# Editing a minibinder against flagellar protein FliT

The target is flagellar protein FliT from the Bacteroidota/Chlorobiota group.

Target sequence: MLQTVLEIGTQLQEALHTGDLDTLANLVARRGELLACLQSMPRPLTPTDQWQHLAANVQEQHHTLMTQLRRMESDLSQRLSNLSRYQQARQRYADPKTPGQQILHHHVHG

Starting binder sequence: SAEKIIRAIAKIGEGLIEKNYPDIDLDFMEIVLRILDKAVEAIEDPEEKKKGKKLIKEKRKEIKEARERNKIRRALQ

Co-folded model of the target and the binder:
């Protein structure tokens, strides 16, 4: 069960990279169902080294996935903000007020 | 496409009422919903955009209620 969570987490990272939102949502649902199932199960009284290793990997992967999701959210927010600001500037003139703000691409690290 | 975005929103947290998702999963769902909310803003068809926005609002409410159930469950342990 823990190994399956890791496999789904790897597929989630691929979906995040390609931007496939439909696949992303499906994998989040599947991973969440497995984690809810694991939460309802009794924890082993004496967990094996393998179990402890897998659980640590799942926890680390979760942290990595959260970071990647936050980056995707931030990237999309920046793209929407840039589009709105560009459309507004085109209506008035092309002279930007703050040249430093032209480097908004520094927030997009693929 | 608008259909894929709306389907994705519907899939997030399927069974939120019937299942006991831990807070770490709800955290995941919230971030994904924020991403999908931004994707909904990009939908050109106003009827599909409105449908997406309504569904996002409903899912956020369900997640909030699930967090409250988790708080009560922890308090009873």
């Amino acid at each position: 069960m823990l190994q399956t969570v890791l496999e789904i987490g790897t597929q989630l990272q691929e979906a995040l990279h390609t931007g496939d939102l439909d696949t992303l949502a499906n994998l989040v649902a599947r991973r969440g169902e497995l984690l809810a199932c694991l939460q309802s199960m009794p924890r082993p009284l004496t967990p094996t080294d393998q179990w402890q290793h897998l659980a640590a990997n799942v926890q680390e992967q979760h942290h990595t996935l959260m970071t990647q999701l936050r980056r995707m959210e931030s990237d999309l927010s920046q793209r929407l903000s840039n589009l709105s600001r560009y459309q507004q500037a085109r209506q008035r003139y092309a002279d930007p007020k703050t040249p430093g703000q032209q480097i908004l691409h520094h927030h997009v690290h693929g | 496409s608008a259909e894929k975005i709306i389907r994705a929103i519907a899939k997030i947290g399927e069974g939120l009422i019937e299942k006991n998702y831990p807070d770490i999963d709800l955290d995941f769902m919230e971030i994904v919903l924020r991403i999908l909310d931004k994707a909904v803003e990009a939908i050109e068809d106003p009827e599909e955009k409105k449908k997406g926005k309504k569904l996002i609002k409903e899912k956020r409410k369900e997640i909030k209620e699930a967090r409250e159930r988790n708080k009560i469950r922890r308090a009873l342990q």

All structures and effects on binding here are computed from a model's assessment of the interface, not measured.

## Candidate 1: Val32→Thr

Val32, in helix 2 of the starting binder, rests against the target's Leu69. For the Val32→Thr variant, the interface is predicted to bind much the same. Thr32 only grazes the target's Val28 and Leu69, but its similar size and branching may explain the tolerance. The starting design remains the template, the best design so far.

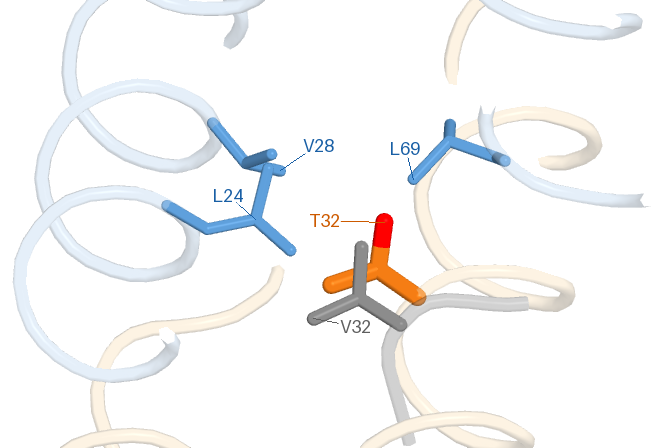
Val32→Thr, with the old side chain in gray, the new one in orange, and the target's Leu24, Val28 and Leu69 in blue. Throughout, dashed lines are the polar contacts of just the one model drawn; the description keeps to bonds found in a majority of the models.

## Candidate 2: Ala8→Ile and Asp27→Tyr

Ala8 in helix 1 brushes the target's Leu21, Asp22 and Ala25, while Asp27 in helix 2 just reaches its Met66. The variant with Ala8→Ile and Asp27→Tyr is predicted to bind less avidly than the template.

Ile8 presses on the target's Asp22 and Ala25, and Tyr27 lies against its Met66 and hydrogen-bonds to its Arg70. Binder Asp25 gains a salt bridge to target Arg31. However, the binder's Arg7 and Arg34 lose their bridges to the target's Asp22 and Glu73, and binder Ile31 leaves Arg70. The added bulk may disturb neighboring pairs, though neither edit can be singled out. Both are dropped.

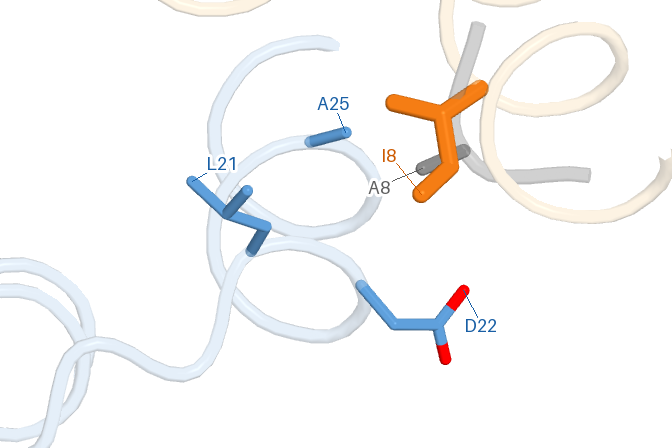
Ala8→Ile beside the target's Leu21, Asp22 and Ala25.

## Candidate 3: Lys38→Thr

Lys38 in helix 2 lies along the target's Glu73, Leu76, Ser77 and Leu80, with a hydrogen bond to Ser77. Lys38→Thr yields a binder modelled as roughly equivalent to the template. Thr38 keeps only the leucine contacts, suggesting that the charge and hydrogen bond add little. Lysine stays.

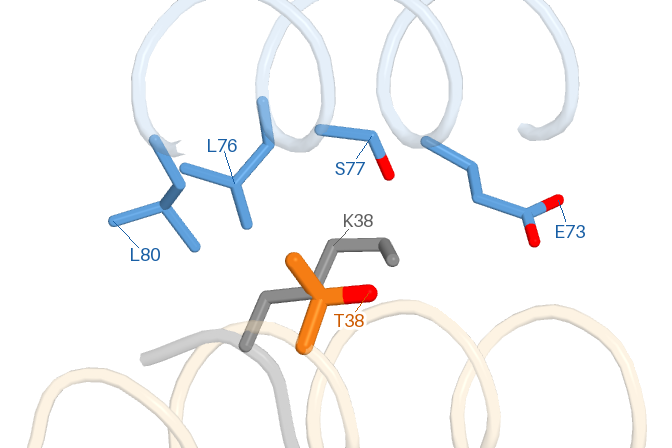
Lys38→Thr with the target's Glu73, Leu76, Ser77 and Leu80.

## Candidate 4: Ile31→Gln

Ile31 in helix 2 sits against the target's Met66, Leu69 and Arg70. Applied to the template, Ile31→Gln is predicted to favor binding strongly.

Gln31 retains those contacts and adds a hydrogen bond to target Glu73, while binder Lys38 stops packing against target Ser77. Glutamine probably suits this mixed surface because its methylene groups cover the nonpolar part while its amide reaches the carboxylate. This candidate becomes the template.

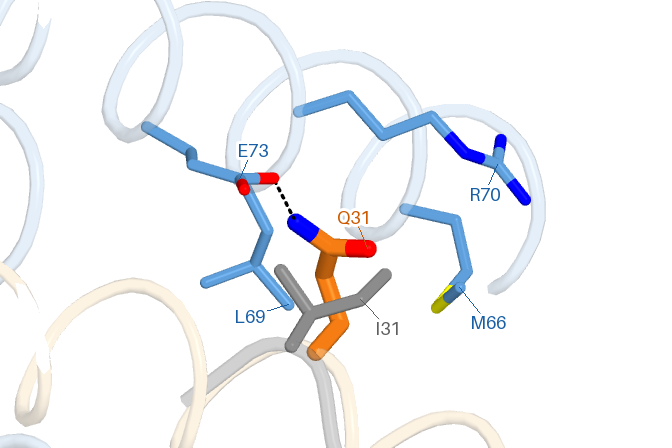
Ile31→Gln among the target's Met66, Leu69, Arg70 and Glu73.

## Candidate 5: Phe28→Leu and Ile35→Val

In helix 2, Phe28 contacts the target's Leu12, Val28, His62, Leu65, Met66 and Leu69, and Ile35 meets its Leu69, Met72 and Glu73. The computed binding outcome for Phe28→Leu with Ile35→Val, compared with the template, is a gain.

Leu28 keeps only Met66 and Leu69, and Val35 has the same partners as the isoleucine. The contacts do not explain the improvement. Smaller side chains might let the helix settle more comfortably, but neither edit is tested alone. Both enter the template.

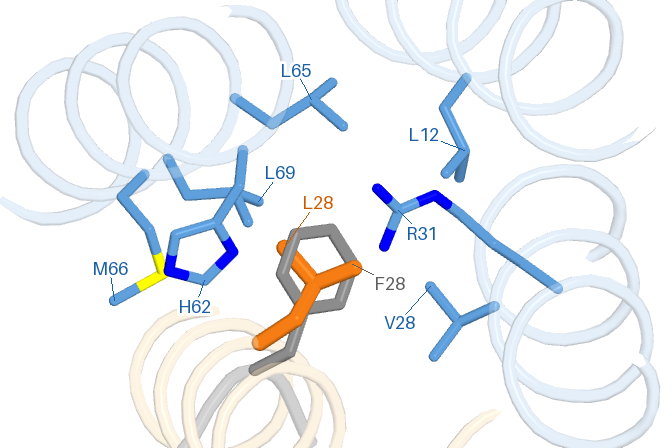
Phe28→Leu with target residues including Leu12, Val28, His62, Leu65, Met66 and Leu69.

## Candidate 6: Arg7→His

Arg7 in helix 1 forms a salt bridge with target Asp22. For the Arg7→His variant, the interface is expected to bind about as before. His7 hydrogen-bonds to Asp22, which may compensate for the missing bridge, and binder Tyr21 loses contact with target Ala36. The template keeps arginine.

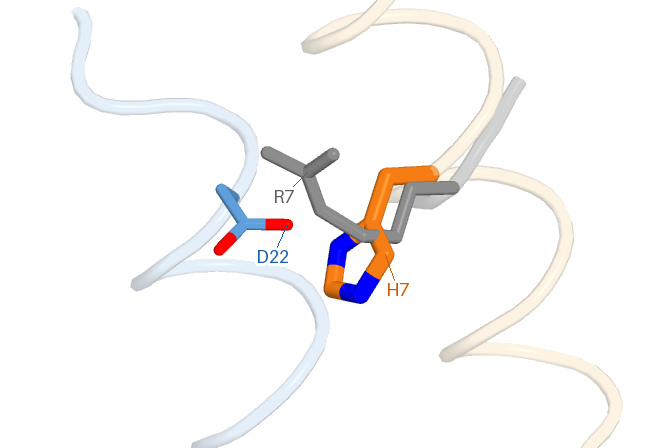
Arg7→His next to the target's Asp22.

## Candidate 7: Ala42→Leu

Ala42 in helix 2 makes only glancing contact with target Leu80. The Ala42→Leu variant is predicted to bind about as well as the template. Leu42 packs against Leu80 and binder Asp25 meets target Gly32, but the binder's Tyr21 and Leu28 lose the target's Ala36 and Leu69, respectively. These changes may cancel out. The edit is not kept.

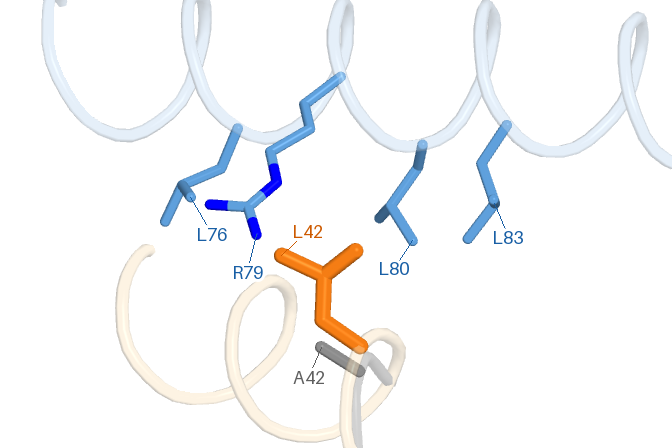
Ala42→Leu with the target's Leu76, Arg79, Leu80 and Leu83.

## Candidate 8: Glu41→Asp

Glu41 in helix 2 also skims target Leu80. Glu41→Asp yields a binder computed to be on a par with the template. Asp41 now rests on Leu80, but a short, charged side chain probably gains little from a leucine surface. Glutamate stays.

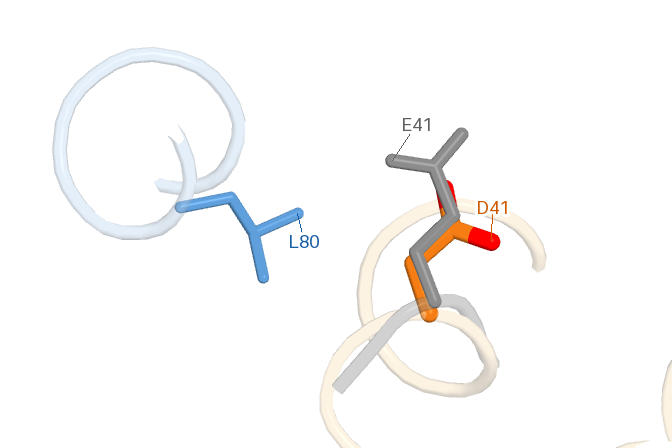
Glu41→Asp beside the target's Leu80.

## Candidate 9: Leu36→Phe

Leu36 in helix 2 leans on target Leu21. Applied to the template, Leu36→Phe is predicted to be binding-neutral. The ring keeps Leu21 and reaches target Ala25, which binder Lys11 no longer contacts. This looks like an exchange of packing with no net benefit, and the template is unchanged.

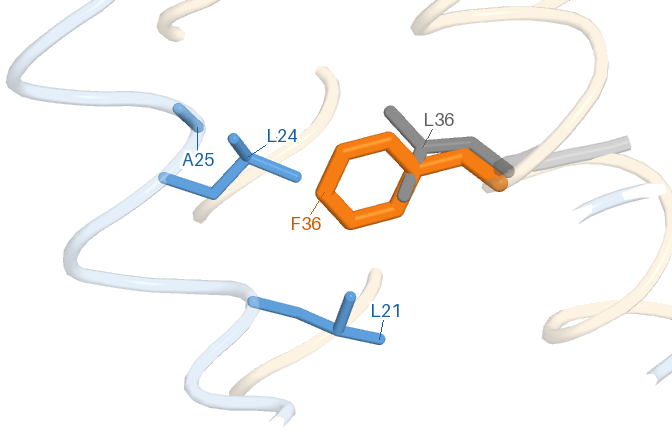
Leu36→Phe with the target's Leu21, Leu24 and Ala25.

## Candidate 10: Arg7→His and Ala8→Arg

In helix 1, Arg7 pairs with target Asp22, and Ala8 lightly touches the target's Leu21, Asp22 and Ala25. Against the template, the predicted binding outcome for Arg7→His with Ala8→Arg is a loss.

Arg8 takes over the salt bridge and packs against Leu21 and Asp22, leaving His7 without a stable partner. Binder Asp27 gains contact with target Met66, but binder Lys11 loses the target's Ala25 and Asn26, and binder Leu36 loses Leu21. Since Arg7→His alone is neutral, Arg8 or the combination is the likelier cause. Crowding at position 8 would also fit candidate 2. Neither edit is kept.

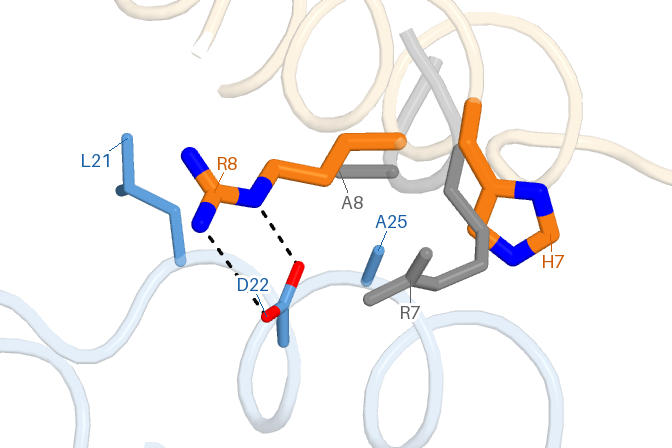
Arg7→His and Ala8→Arg near the target's Leu21, Asp22 and Ala25.

## Candidate 11: Leu28→Lys and Gln31→His

Leu28 and Gln31 in helix 2 both contact the target's Met66 and Leu69, and Gln31 also meets its Arg70 and hydrogen-bonds to its Glu73. With Leu28→Lys and Gln31→His, the interface is predicted to bind far worse.

His31 preserves the glutamine's contacts, including the hydrogen bond. Lys28 keeps Met66 and hydrogen-bonds to target His62, but leaves Leu69 and brings its positive charge close to target Arg31. Elsewhere, the binder's Pro22 replaces its Tyr21 on target Ala36, and its Asp25 and Val32 pick up the target's Gly32 and Leu24. Repulsion and the cost of burying a charge make Lys28 a plausible cause, although the edits are not separated. Both are discarded.

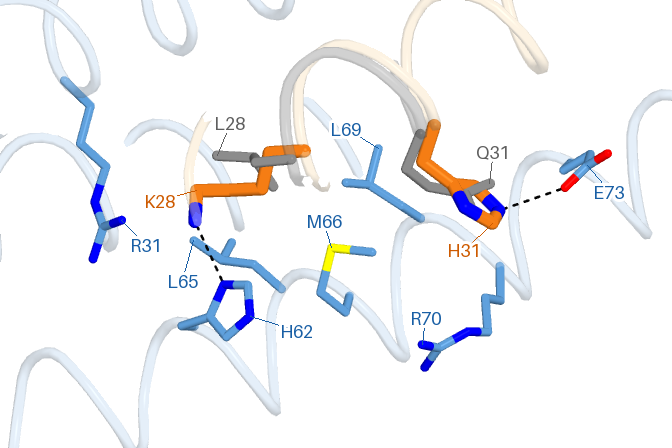
Leu28→Lys and Gln31→His with target residues including Arg31, His62, Met66, Leu69 and Glu73.

## Candidate 12: Lys38→Val

In the current template, Lys38 of helix 2 lies against the target's Glu73 and Leu76. The Lys38→Val variant is expected to bind about as avidly as the template. Val38 contacts the target's Leu76 and Ser77. As with threonine, Leu76 remains covered, and a long, charged side chain appears unnecessary. The edit is not carried forward.

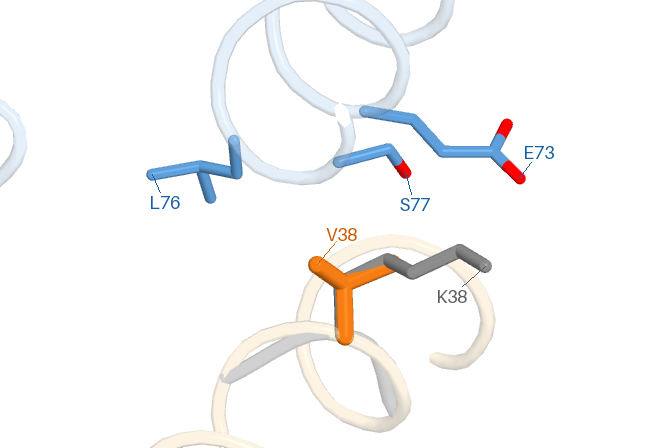
Lys38→Val beside the target's Glu73, Leu76 and Ser77.

## Candidate 13: Asn20→Arg

Asn20, in the loop before helix 2, makes a backbone hydrogen bond with target Gln39. Asn20→Arg yields a binder with about the template's predicted affinity. Arg20 lacks that bond and only brushes the target's Ala36 and Gln39, so the bond probably contributes little. Asparagine stays.

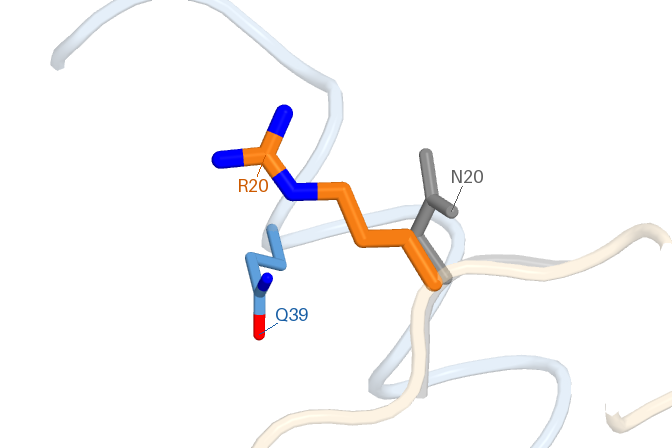
Asn20→Arg near the target's Gln39.

## Candidate 14: Ile24→Phe

Ile24, early in helix 2, touches target His62. Applied to the template, Ile24→Phe is computed to favor binding. Phe24 keeps His62 and also reaches target Leu35. The broad aromatic ring probably fills the space between them better than isoleucine does. The edit joins the template.

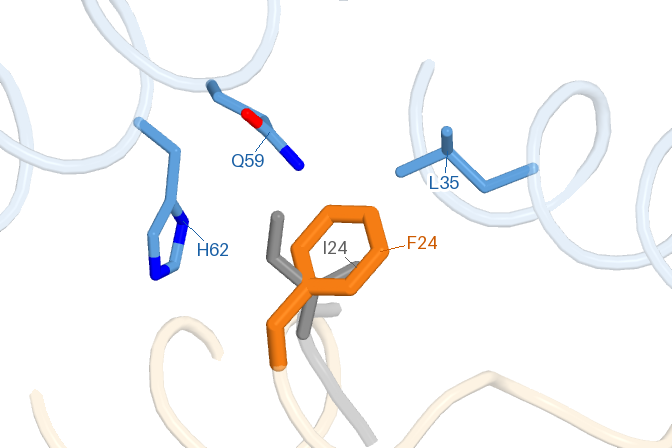
Ile24→Phe with the target's Leu35, Gln59 and His62.

## Candidate 15: Phe24→Ile and Leu36→Ile

In helix 2, Phe24 spans the target's Leu35 and His62, and Leu36 rests on its Leu21. The modelled binding outcome for Phe24→Ile with Leu36→Ile, relative to the template, is a loss.

Ile36 keeps Leu21, but Ile24 holds only His62. Binder Asp25 loses its salt bridge to target Arg31 and binder Leu28 leaves target Leu69, while binder Val32 gains target Leu24. Given candidate 14, removing the ring probably accounts for much of the decline, though Ile36 may contribute. Both edits are dropped.

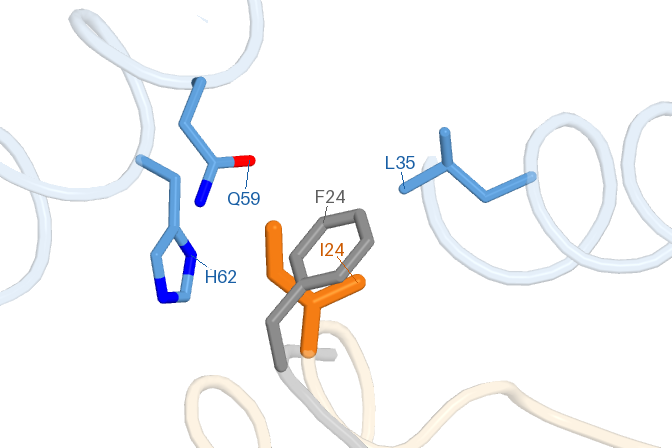
Phe24→Ile with the target's Leu35, Gln59 and His62.

## Candidate 16: Arg34→Leu

Arg34 in helix 2 packs against target Glu73 and forms a salt bridge with it. For the Arg34→Leu variant, the interface is predicted to bind essentially no differently. Leu34 retains the packing without the charge, and binder Leu28 gains contact with target Val28. The bridge seems dispensable, perhaps because binder Gln31 already gives Glu73 a polar partner. The template keeps arginine.

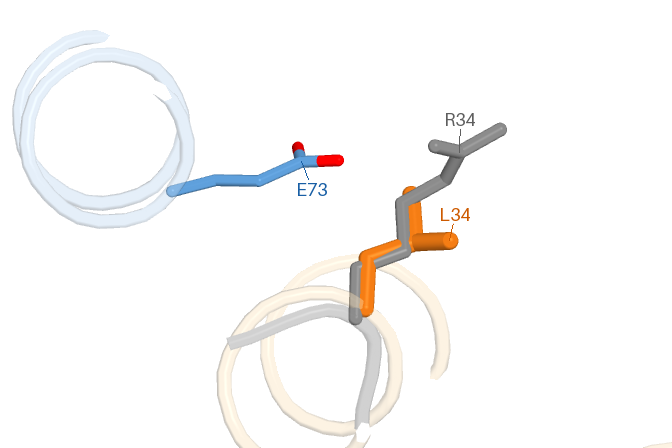
Arg34→Leu next to the target's Glu73.

## The final design

The best design overall is candidate 14, which carries Ile24→Phe, Phe28→Leu, Ile31→Gln and Ile35→Val. It is predicted to bind far better than the starting design, and its interface is modelled with confidence.

Final binder sequence: SAEKIIRAIAKIGEGLIEKNYPDFDLDLMEQVLRVLDKAVEAIEDPEEKKKGKKLIKEKRKEIKEARERNKIRRALQ

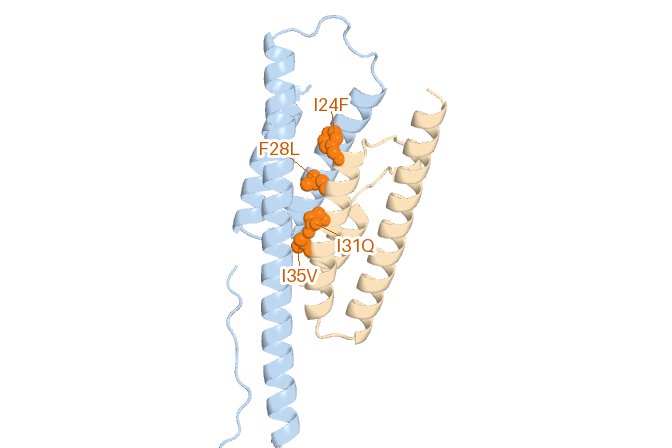
The whole final complex, with the target in pale blue, the binder in pale orange, and the side chains that differ from the start as orange spheres.

## What this target wants from a binder

The predictions favor a binder whose helix 2 lies across the target's Leu35, His62, Met66, Leu69, Met72 and Glu73. The clearest preference is for glutamine at binder position 31, where it combines packing with a hydrogen bond to Glu73. Position 24 benefits from an aromatic ring spanning Leu35 and His62. Positions 28 and 35 do well with modest aliphatic side chains, leucine and valine, although the evidence supports them only as a pair.

Around this core, the binder's Val32 and Leu36 supply nonpolar packing, and its Arg7, Lys19 and Asp25 pair with the target's Asp22, Glu33 and Arg31. Single edits at binder positions 7, 20, 32, 34, 36, 38, 41 and 42 leave predicted binding about the same, so a new contact does not by itself signal a gain.

On the less direct evidence of paired edits, the predictions argue against bulk at binder position 8 and against a positive charge at position 28, in the largely hydrophobic patch beside the target's Arg31.